Nanobody design against a BolA family transcriptional regulator

A phenylalanine at the end of a helix is the most distinctive residue of this site on the target, a BolA family transcriptional regulator from Alphaproteobacteria. Charged helical residues lie to one side of it and a strand to the other. All structures here are computed, and every effect on binding is estimated from a modelled interface rather than measured.

Target sequence: MSAMAAAIETKLREAFAPQSLIVRDVSANHAGHAGARPGGQTHFEVEIACAAFNGLNRLAMHRAVMGQLDDEFAGTLHALNIKAKGVTED

Starting nanobody: QVQLVESGGGSVQAGGSLRLSCAASGYTSLIIAMAWFRQAPGKGDERVAVIITRSGKTNYADSVKGRFTISQDNAKNTVYLQMNSLKPEDTALYYCASAPLEGNNVEYDNWGQGTQVTVSS

Predicted structure:
């Protein structure tokens, strides 16, 4: 697990205790784009499902996730795709 | 549709100061972060400063820490770069960039034309 992936995972697990969390480094898919760097760790996808998101709309869920990752986005994280949902099976 | 317009570049003697501005217009999305990049002759692009617009959190490249300060005016969607104690190695084309939330993505998608900063010894 890359250092950036580990940082994202740690912060989101501590903040939300998610029922599921997947953090993927997708930097290779964006090679040659502005902001891309050799060695990757600049482009990530996050899939997260947690009860804390129940009742939130998409913007609110994105704001909650982004609020935990200010340090990372101020660092080398250049792009983040967030697929967030509540745990709505009840 | 989003446009970023830089201003404030120019020539200055070493030790001098300049203030760059980047005005953003045409938004249909929330801006998450704004940053200043520079490209010096013989070097790749370097992000010199970033600000997270909601929290005001900032970060700087080691090469400019203590000399450059990024700030924002949220009401105007404008960011500034105060550059003090300028050195000849700060000579570069300076670009601003914005990272909006679009769909599920936050990514630096919008770039200005750049403004030239030249520091003579």
């Amino acid at each position: 697990m890359s250092a950036m992936a580990a940082a994202i995972e740690t912060k989101l697990r501590e903040a939300f205790a998610p029922q599921s969390l997947i953090v993927r480094d997708v930097s290779a898919n964006h090679a040659g784009h502005a902001g891309a760097r050799p060695g990757g760790q600049t482009h990530f996808e996050v899939e997260i499902a947690c009860a804390a998101f129940n009742g939130l709309n998409r913007l609110a869920m994105h704001r909650a996730v982004m609020g935990q990752l200010d340090d990372e986005f101020a660092g080398t994280l250049h792009a983040l795709n967030i697929k967030a949902k509540g745990v709505t099976e009840d | 549709q989003v446009q970023l317009v830089e201003s404030g570049g120019g020539s200055v003697q070493a030790g001098g100061s300049l203030r760059l501005s980047c005005a953003a217009s045409g938004y249909t999305s929330l801006i998450i972060a704004m940053a200043w990049f520079r490209q010096a002759p013989g070097k790749g692009d370097e992000r010199v400063a970033v600000i997270i617009t909601r929290s005001g959190k900032t970060n700087y490249a080691d090469s400019v820490k203590g000399r450059f300060t990024i700030s924002q005016d949220n009401a105007k969607n404008t960011v500034y770069l105060q550059m003090n104690s300028l050195k000849p190695e700060d000579t570069a084309l300076y670009y601003c960039a914005s990272a909006p939330l679009e769909g599920n993505n936050v990514e630096y998608d919008n770039w200005g034309q750049g403004t030239q900063v030249t520091v003579s010894s």

Numbering is sequential along each chain, not by an antibody scheme. In the starting model, that phenylalanine, target F73, is surrounded by binder A33 in CDR1, I52 in CDR2, and A99, V106 and Y108 in CDR3. CDR2 also meets target D70 and D71, while the CDR3 backbone hydrogen-bonds to the target strand at L80 and I82. Each step applies three mutations to the running best, initially this starting design, so outcomes belong to combinations.

Step 1 makes A99V+L101F+Y108P in CDR3, and predicted affinity falls. Binder A99 and Y108 originally rest against target F73, and L101 against target H62. The variant has no reliable pose, so its contacts are unknown. Losing the tyrosine ring and constraining the loop with proline may disturb the packing around F73.

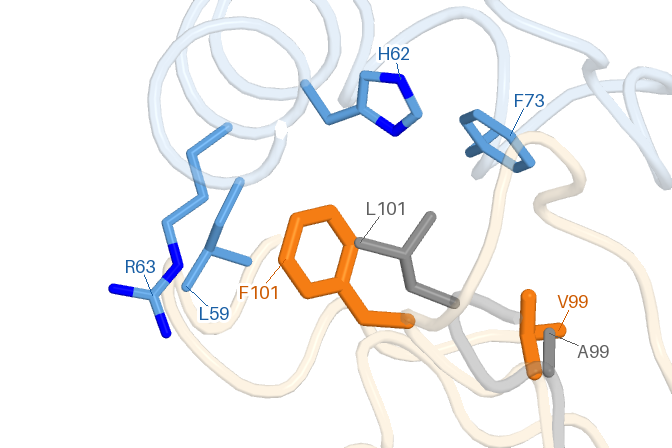
Binder L101F and A99V with target H62 and F73, showing old side chains in gray, new ones in orange and target residues in blue. The close-ups each come from a single predicted structure, whose polar contacts are dashed; a bond that most other predictions lack is treated as absent in the text.

Step 2, I52F+N104R+V106P, is expected to reduce affinity. Binder N104 and V106 normally pair their backbones with target I82 and L80. Proline has no amide hydrogen and suits such pairing poorly, while a ring at binder position 52 could crowd target F73. Both explanations are inferences, since the variant cannot be placed with confidence.

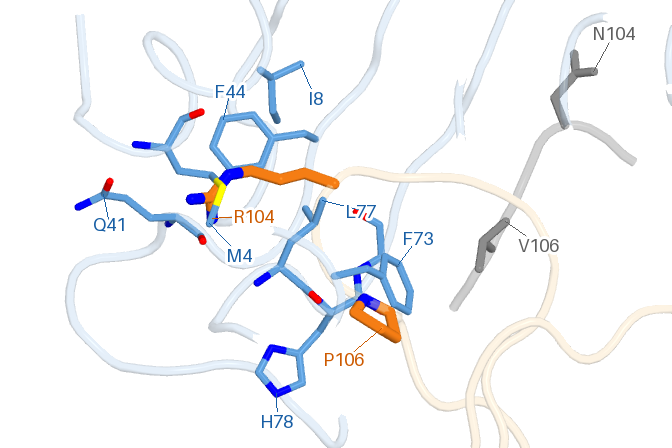
Binder N104R and V106P overlaid on the earlier pose, with target F73, L77, H78 and A79.

With S55Y+L101N+N104Y in step 3, predicted affinity is lower. Tyrosines replace two small polar binder residues, S55 and N104, that hydrogen-bond to target D70 and H62 respectively. No dependable pose emerges, but the rings may be too long to reproduce those bonds.

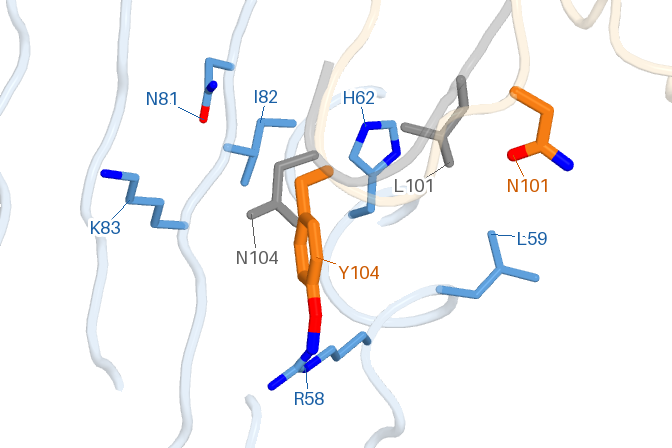
Binder N104Y and L101N with target R58, H62 and I82.

Step 4 introduces S55E+L101I+Y108N, and predicted affinity falls. Glutamate puts a negative charge where binder S55 bonds to the acidic target D70, and asparagine removes the ring lying against target F73 and H78. Repulsion and lost packing are plausible, though the new arrangement is uncertain.

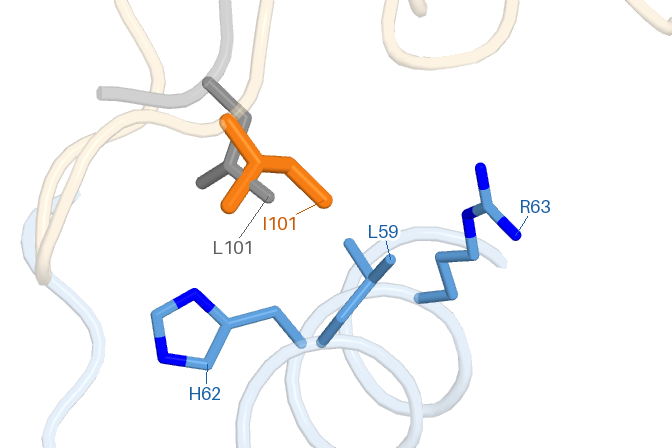
Binder L101I with target L59, H62 and R63.

In step 5, I32L+V106I+Y108V lowers predicted affinity. Binder I32 only grazes target M66 beforehand, whereas V106 and Y108 both contact target F73. All the replacements are hydrophobic, yet no convincing complex results, which suggests that side-chain shape matters here too.

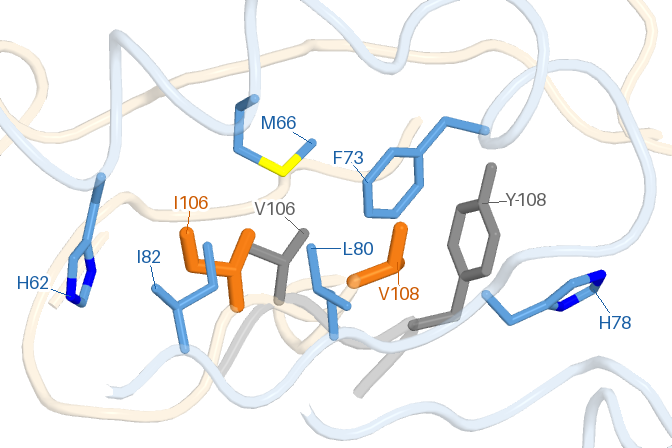
Binder V106I and Y108V with target M66, F73 and H78.

Step 6 combines I52K+K57H+G103Y and is expected to reduce affinity. It puts a charge beside target F73, removes the lysine that forms a salt bridge with target D71, and replaces a flexible glycine whose backbone bonds to target R58. Any of these could be costly, and the model is too uncertain to separate them.

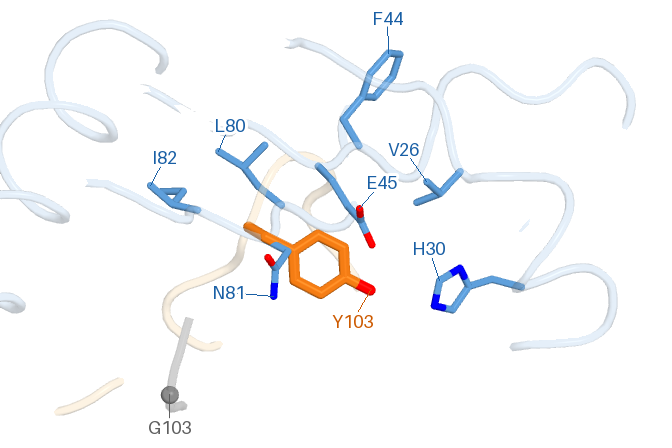
Binder G103Y overlaid on the earlier pose, with target L80, N81 and I82.

For step 7, I32N+A33V+V106P, predicted affinity is lower. Binder A33 and V106 both border target F73 in the running best. With no trustworthy new pose, one can only infer that valine crowds the ring or proline upsets the pairing with target L80.

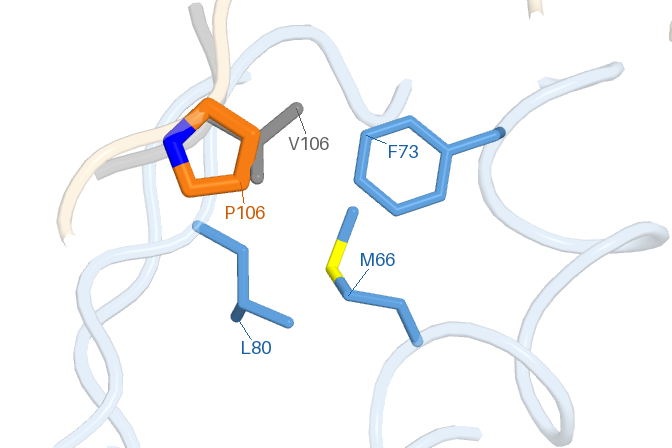
Binder V106P with target M66, F73 and L80.

R54W+G103L+V106A follows in step 8, and predicted affinity falls. Binder R54 starts close to the like-charged target R63, but any relief from removing it does not rescue this combination. Alanine offers target F73 less surface, and leucine may restrict the loop near target R58. The variant's own contacts are unresolved.

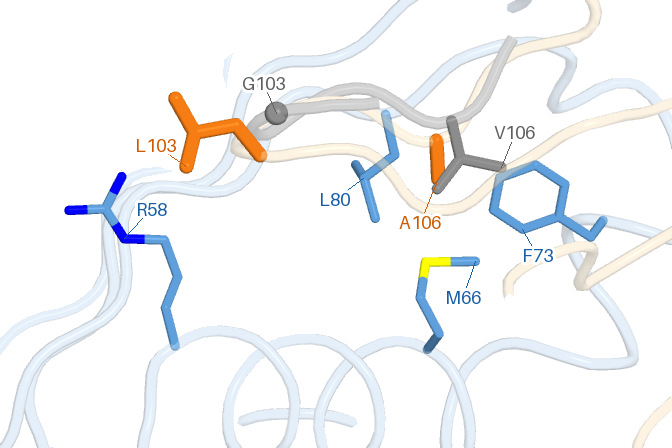
Binder V106A and G103L with target R58, F73 and L80.

Step 9 makes I32S+S55T+Y108G, which is expected to reduce affinity. Threonine retains a hydroxyl that could bond to target D70, but the other mutations strip away side-chain surface near target M66, F73 and H78. That loss may be why the model finds no clear placement.

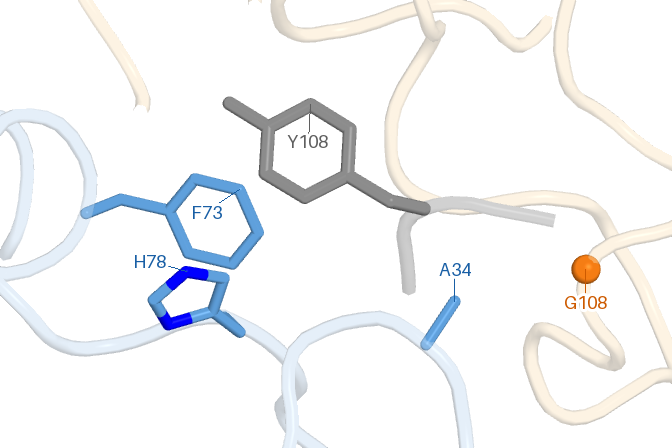
Binder Y108G overlaid on the earlier pose, with target A34, F73 and H78.

After I52H+G103E+N104L in step 10, predicted affinity is lower. Leucine cannot make the side-chain hydrogen bond from binder N104 to target H62, and histidine is a more polar neighbor for target F73 than isoleucine. The pose is too doubtful to confirm either cause.

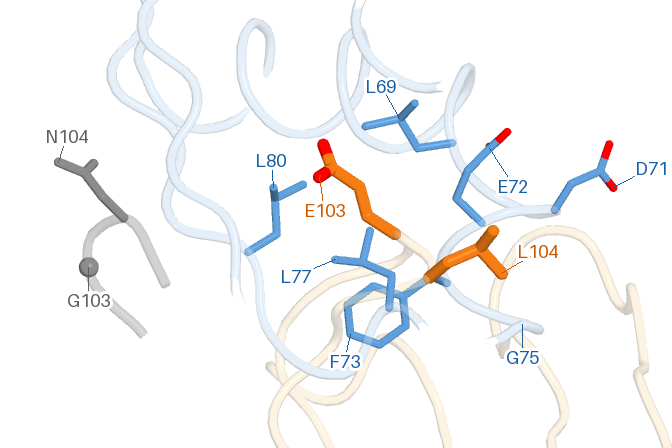
Binder N104L and G103E overlaid on the earlier pose, with target F73, L77 and L80.

Step 11 changes CDR2 with I52Y+S55M+K57Q, and predicted affinity falls. The binder gives up both the hydroxyl that bonds to target D70 and the positive charge paired with target D71. A poorer match to this acidic patch is a reasonable reading, although the new contacts cannot be assigned.

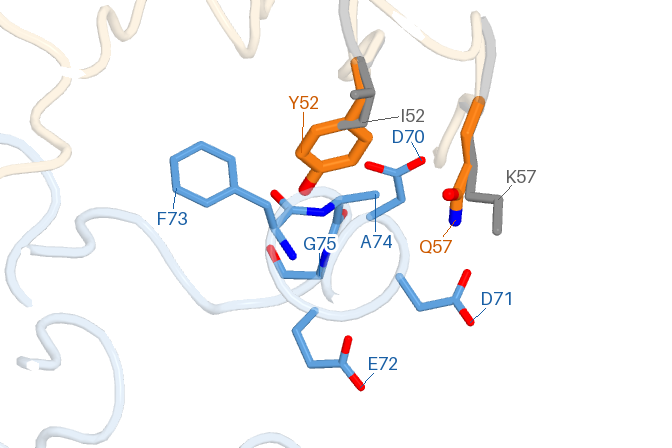
Binder I52Y and K57Q overlaid on the earlier pose, with target D70, D71 and F73.

Step 12, R54E+G103A+Y108D, lowers predicted affinity. Glutamate could in principle attract target R63 where binder R54 would repel it, but target D70 is also near CDR2. Aspartate meanwhile is an unlikely substitute for a ring against target F73. No settled pose shows which effect dominates.

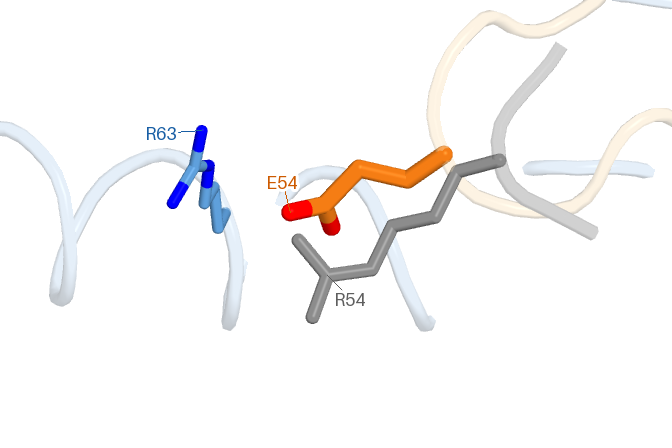
Binder R54E with target R63.

In step 13, I52P+N104R+N105S is expected to reduce affinity. The two binder asparagines hydrogen-bond to target H62 and N81, and a longer arginine and shorter serine may miss those partners. Proline could also distort CDR2. The modelled placement is unreliable, and the starting design remains the running best.

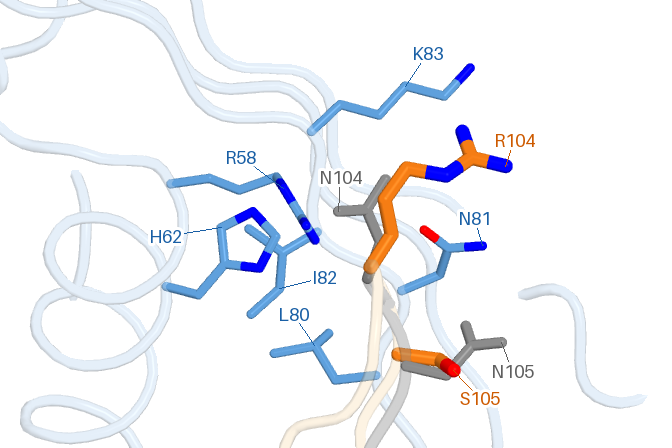
Binder N104R and N105S with target H62, N81 and I82.

Step 14 makes S29D+T53I+A99M, and predicted affinity rises. Binder M99 contacts target F73 as alanine did, and its long, flexible side chain may fit the ring more fully. Binder positions 29 and 53 have no persistent target contact before or after.

The surrounding interface shifts as well. Binder L30 and I32 now rest against target L59 and M66, and framework R47 bonds to the backbone of target F73, while binder A33 leaves that residue. Binder R54 moves away from target R63 to form a salt bridge with D70 and a hydrogen bond to the G67 backbone. Trading repulsion for attraction may contribute. All three mutations are carried forward.

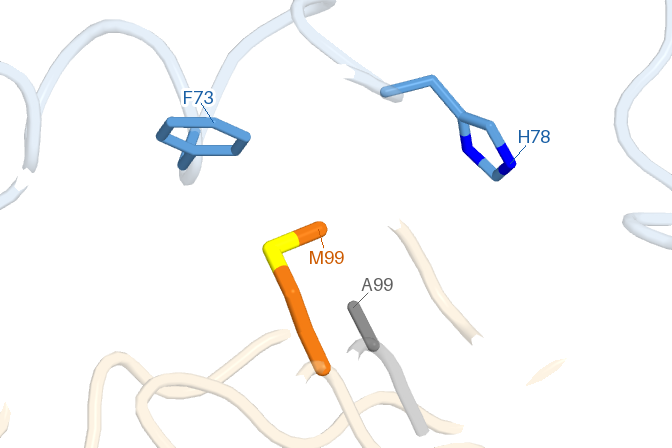
Binder A99M with target F73 and H78.

Step 15 adds L30V+N105Y+Y108D to the new running best, and predicted affinity falls sharply. Valine shortens the side chain that reaches target L59, and tyrosine replaces the asparagine bonded to target N81. Binder Y108 by now only brushes target A34 and H78, so its contacts alone hardly explain the size of the drop. The variant has no credible pose.

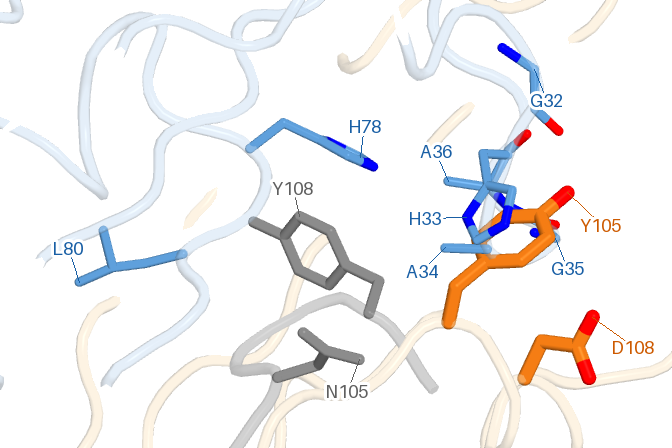
Binder N105Y and Y108D overlaid on the earlier pose, with target A34, H78 and L80.

With I52V+R54F+Y108D in step 16, predicted affinity is much lower. Phenylalanine can reproduce neither the salt bridge from binder R54 to target D70 nor its bond to target G67. Valine trims a side chain touching target D70 and F73, and aspartate adds charge near target H78. The lost arginine is a plausible cause, but the new geometry is undetermined.

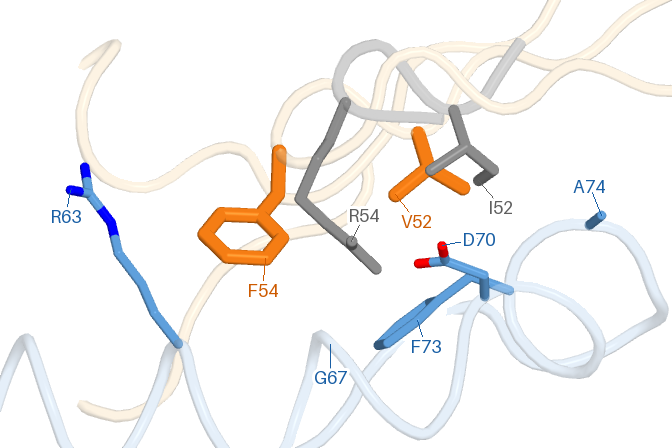
Binder I52V and R54F with target G67, D70 and F73.

Step 17, N59V+M99T+L101D, is expected to reduce affinity greatly. Binder N59 bonds to the backbone of target A74, M99 lies against target F73, and L101 spans target L59, H62 and R63. The variant cannot be positioned reliably, perhaps because it sacrifices a hydrogen bond and two hydrophobic side chains together.

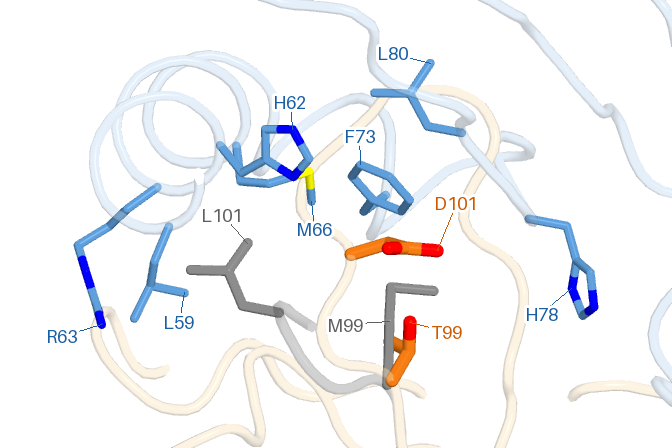
Binder L101D and M99T overlaid on the earlier pose, with target L59, H62, R63 and F73.

For step 18, T28I+I32V+I52V, predicted affinity is higher. Binder V32 touches target F73 as well as M66, V52 contacts target F73 and A74 in place of D70 and F73, and position 28 still has no steady partner. Elsewhere, binder M99 reaches target H78, and N104 regains its bond to target H62 and its packing against I82. Binder R47 loses its bond to target F73, and L101 leaves target L59 and R63.

The smaller valines may let the loops settle more closely. I52V also appears in step 16, which shows that a mutation cannot be dismissed on one combination. This set joins the running best.

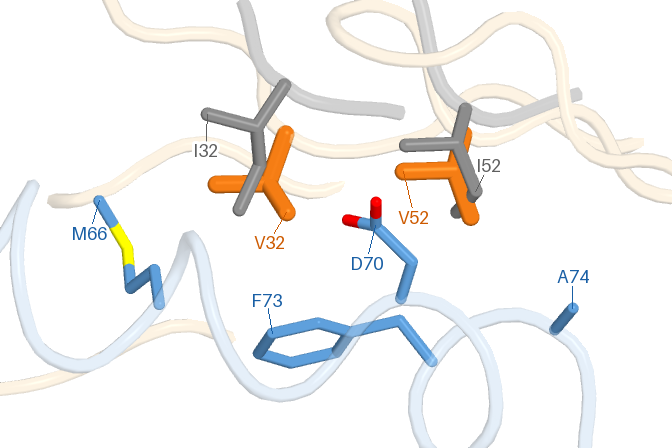
Binder I52V and I32V with target M66, D70, F73 and A74.

Step 19 makes P100D+E107S+D109S in CDR3 and is expected to enhance affinity. Binder S107 lies against target A79 as glutamate did, and positions 100 and 109 have no lasting target contact in either form. The backbone of binder D29 gains a bond to target R63, while binder L30 and K57 lose their packing on target L59 and D70 respectively. These contacts do not clearly explain the gain, though removing a proline and redistributing charge may help the loop adopt its bound shape. The mutations are kept.

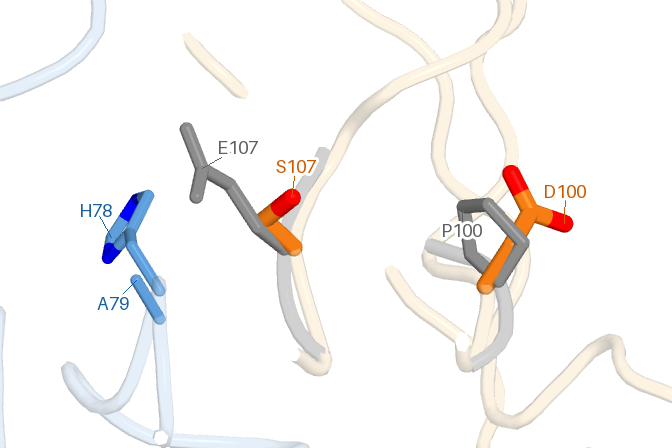
Binder E107S and P100D with target H78 and A79.

The overall best design carries T28I+S29D+I32V+I52V+T53I+A99M+P100D+E107S+D109S, from steps 14, 18 and 19. Its predicted affinity is far higher than that of the start, although confidence in the modelled interface is only moderate.

Final sequence: QVQLVESGGGSVQAGGSLRLSCAASGYIDLIVAMAWFRQAPGKGDERVAVIVIRSGKTNYADSVKGRFTISQDNAKNTVYLQMNSLKPEDTALYYCASMDLEGNNVSYSNWGQGTQVTVSS

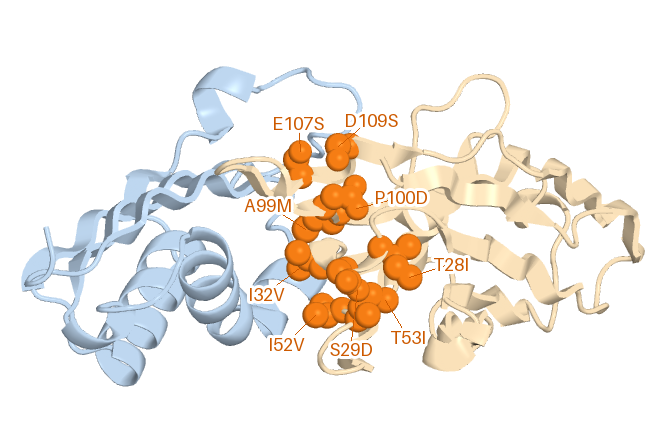
The whole final complex, with the target in pale blue, the binder in pale orange and side chains that differ from the start as orange spheres.

The predictions favor a binder that surrounds target F73 and nearby M66 with closely fitted aliphatic side chains: compact valines at binder positions 32, 52 and 106, a flexible methionine at 99, and leucine at 101 against target H62 and M66. Target D70 and D71 are matched by positive charges at binder 54 and 57 and a small hydroxyl at 55, while binder R47 and N59 supply hydrogen bonds to the target backbone around A74. Along the target strand, the models favor backbone pairing through binder 104 and 106, asparagines at 104 and 105 for target H62 and N81, and tyrosine at 108 beside target H78.

The predictions disfavor combinations that put proline at binder 106, place an aromatic or charged residue at 52, replace the polar partners of the acidic patch, or alter binder L101, G103, N104, N105 or Y108. No mutation is tested alone, so these cautions are provisional. The combinations with higher predicted affinity keep the hydrogen-bonding and salt-bridging residues in place, while adjusting side-chain size around target F73 or changing loop positions at the edge of the interface.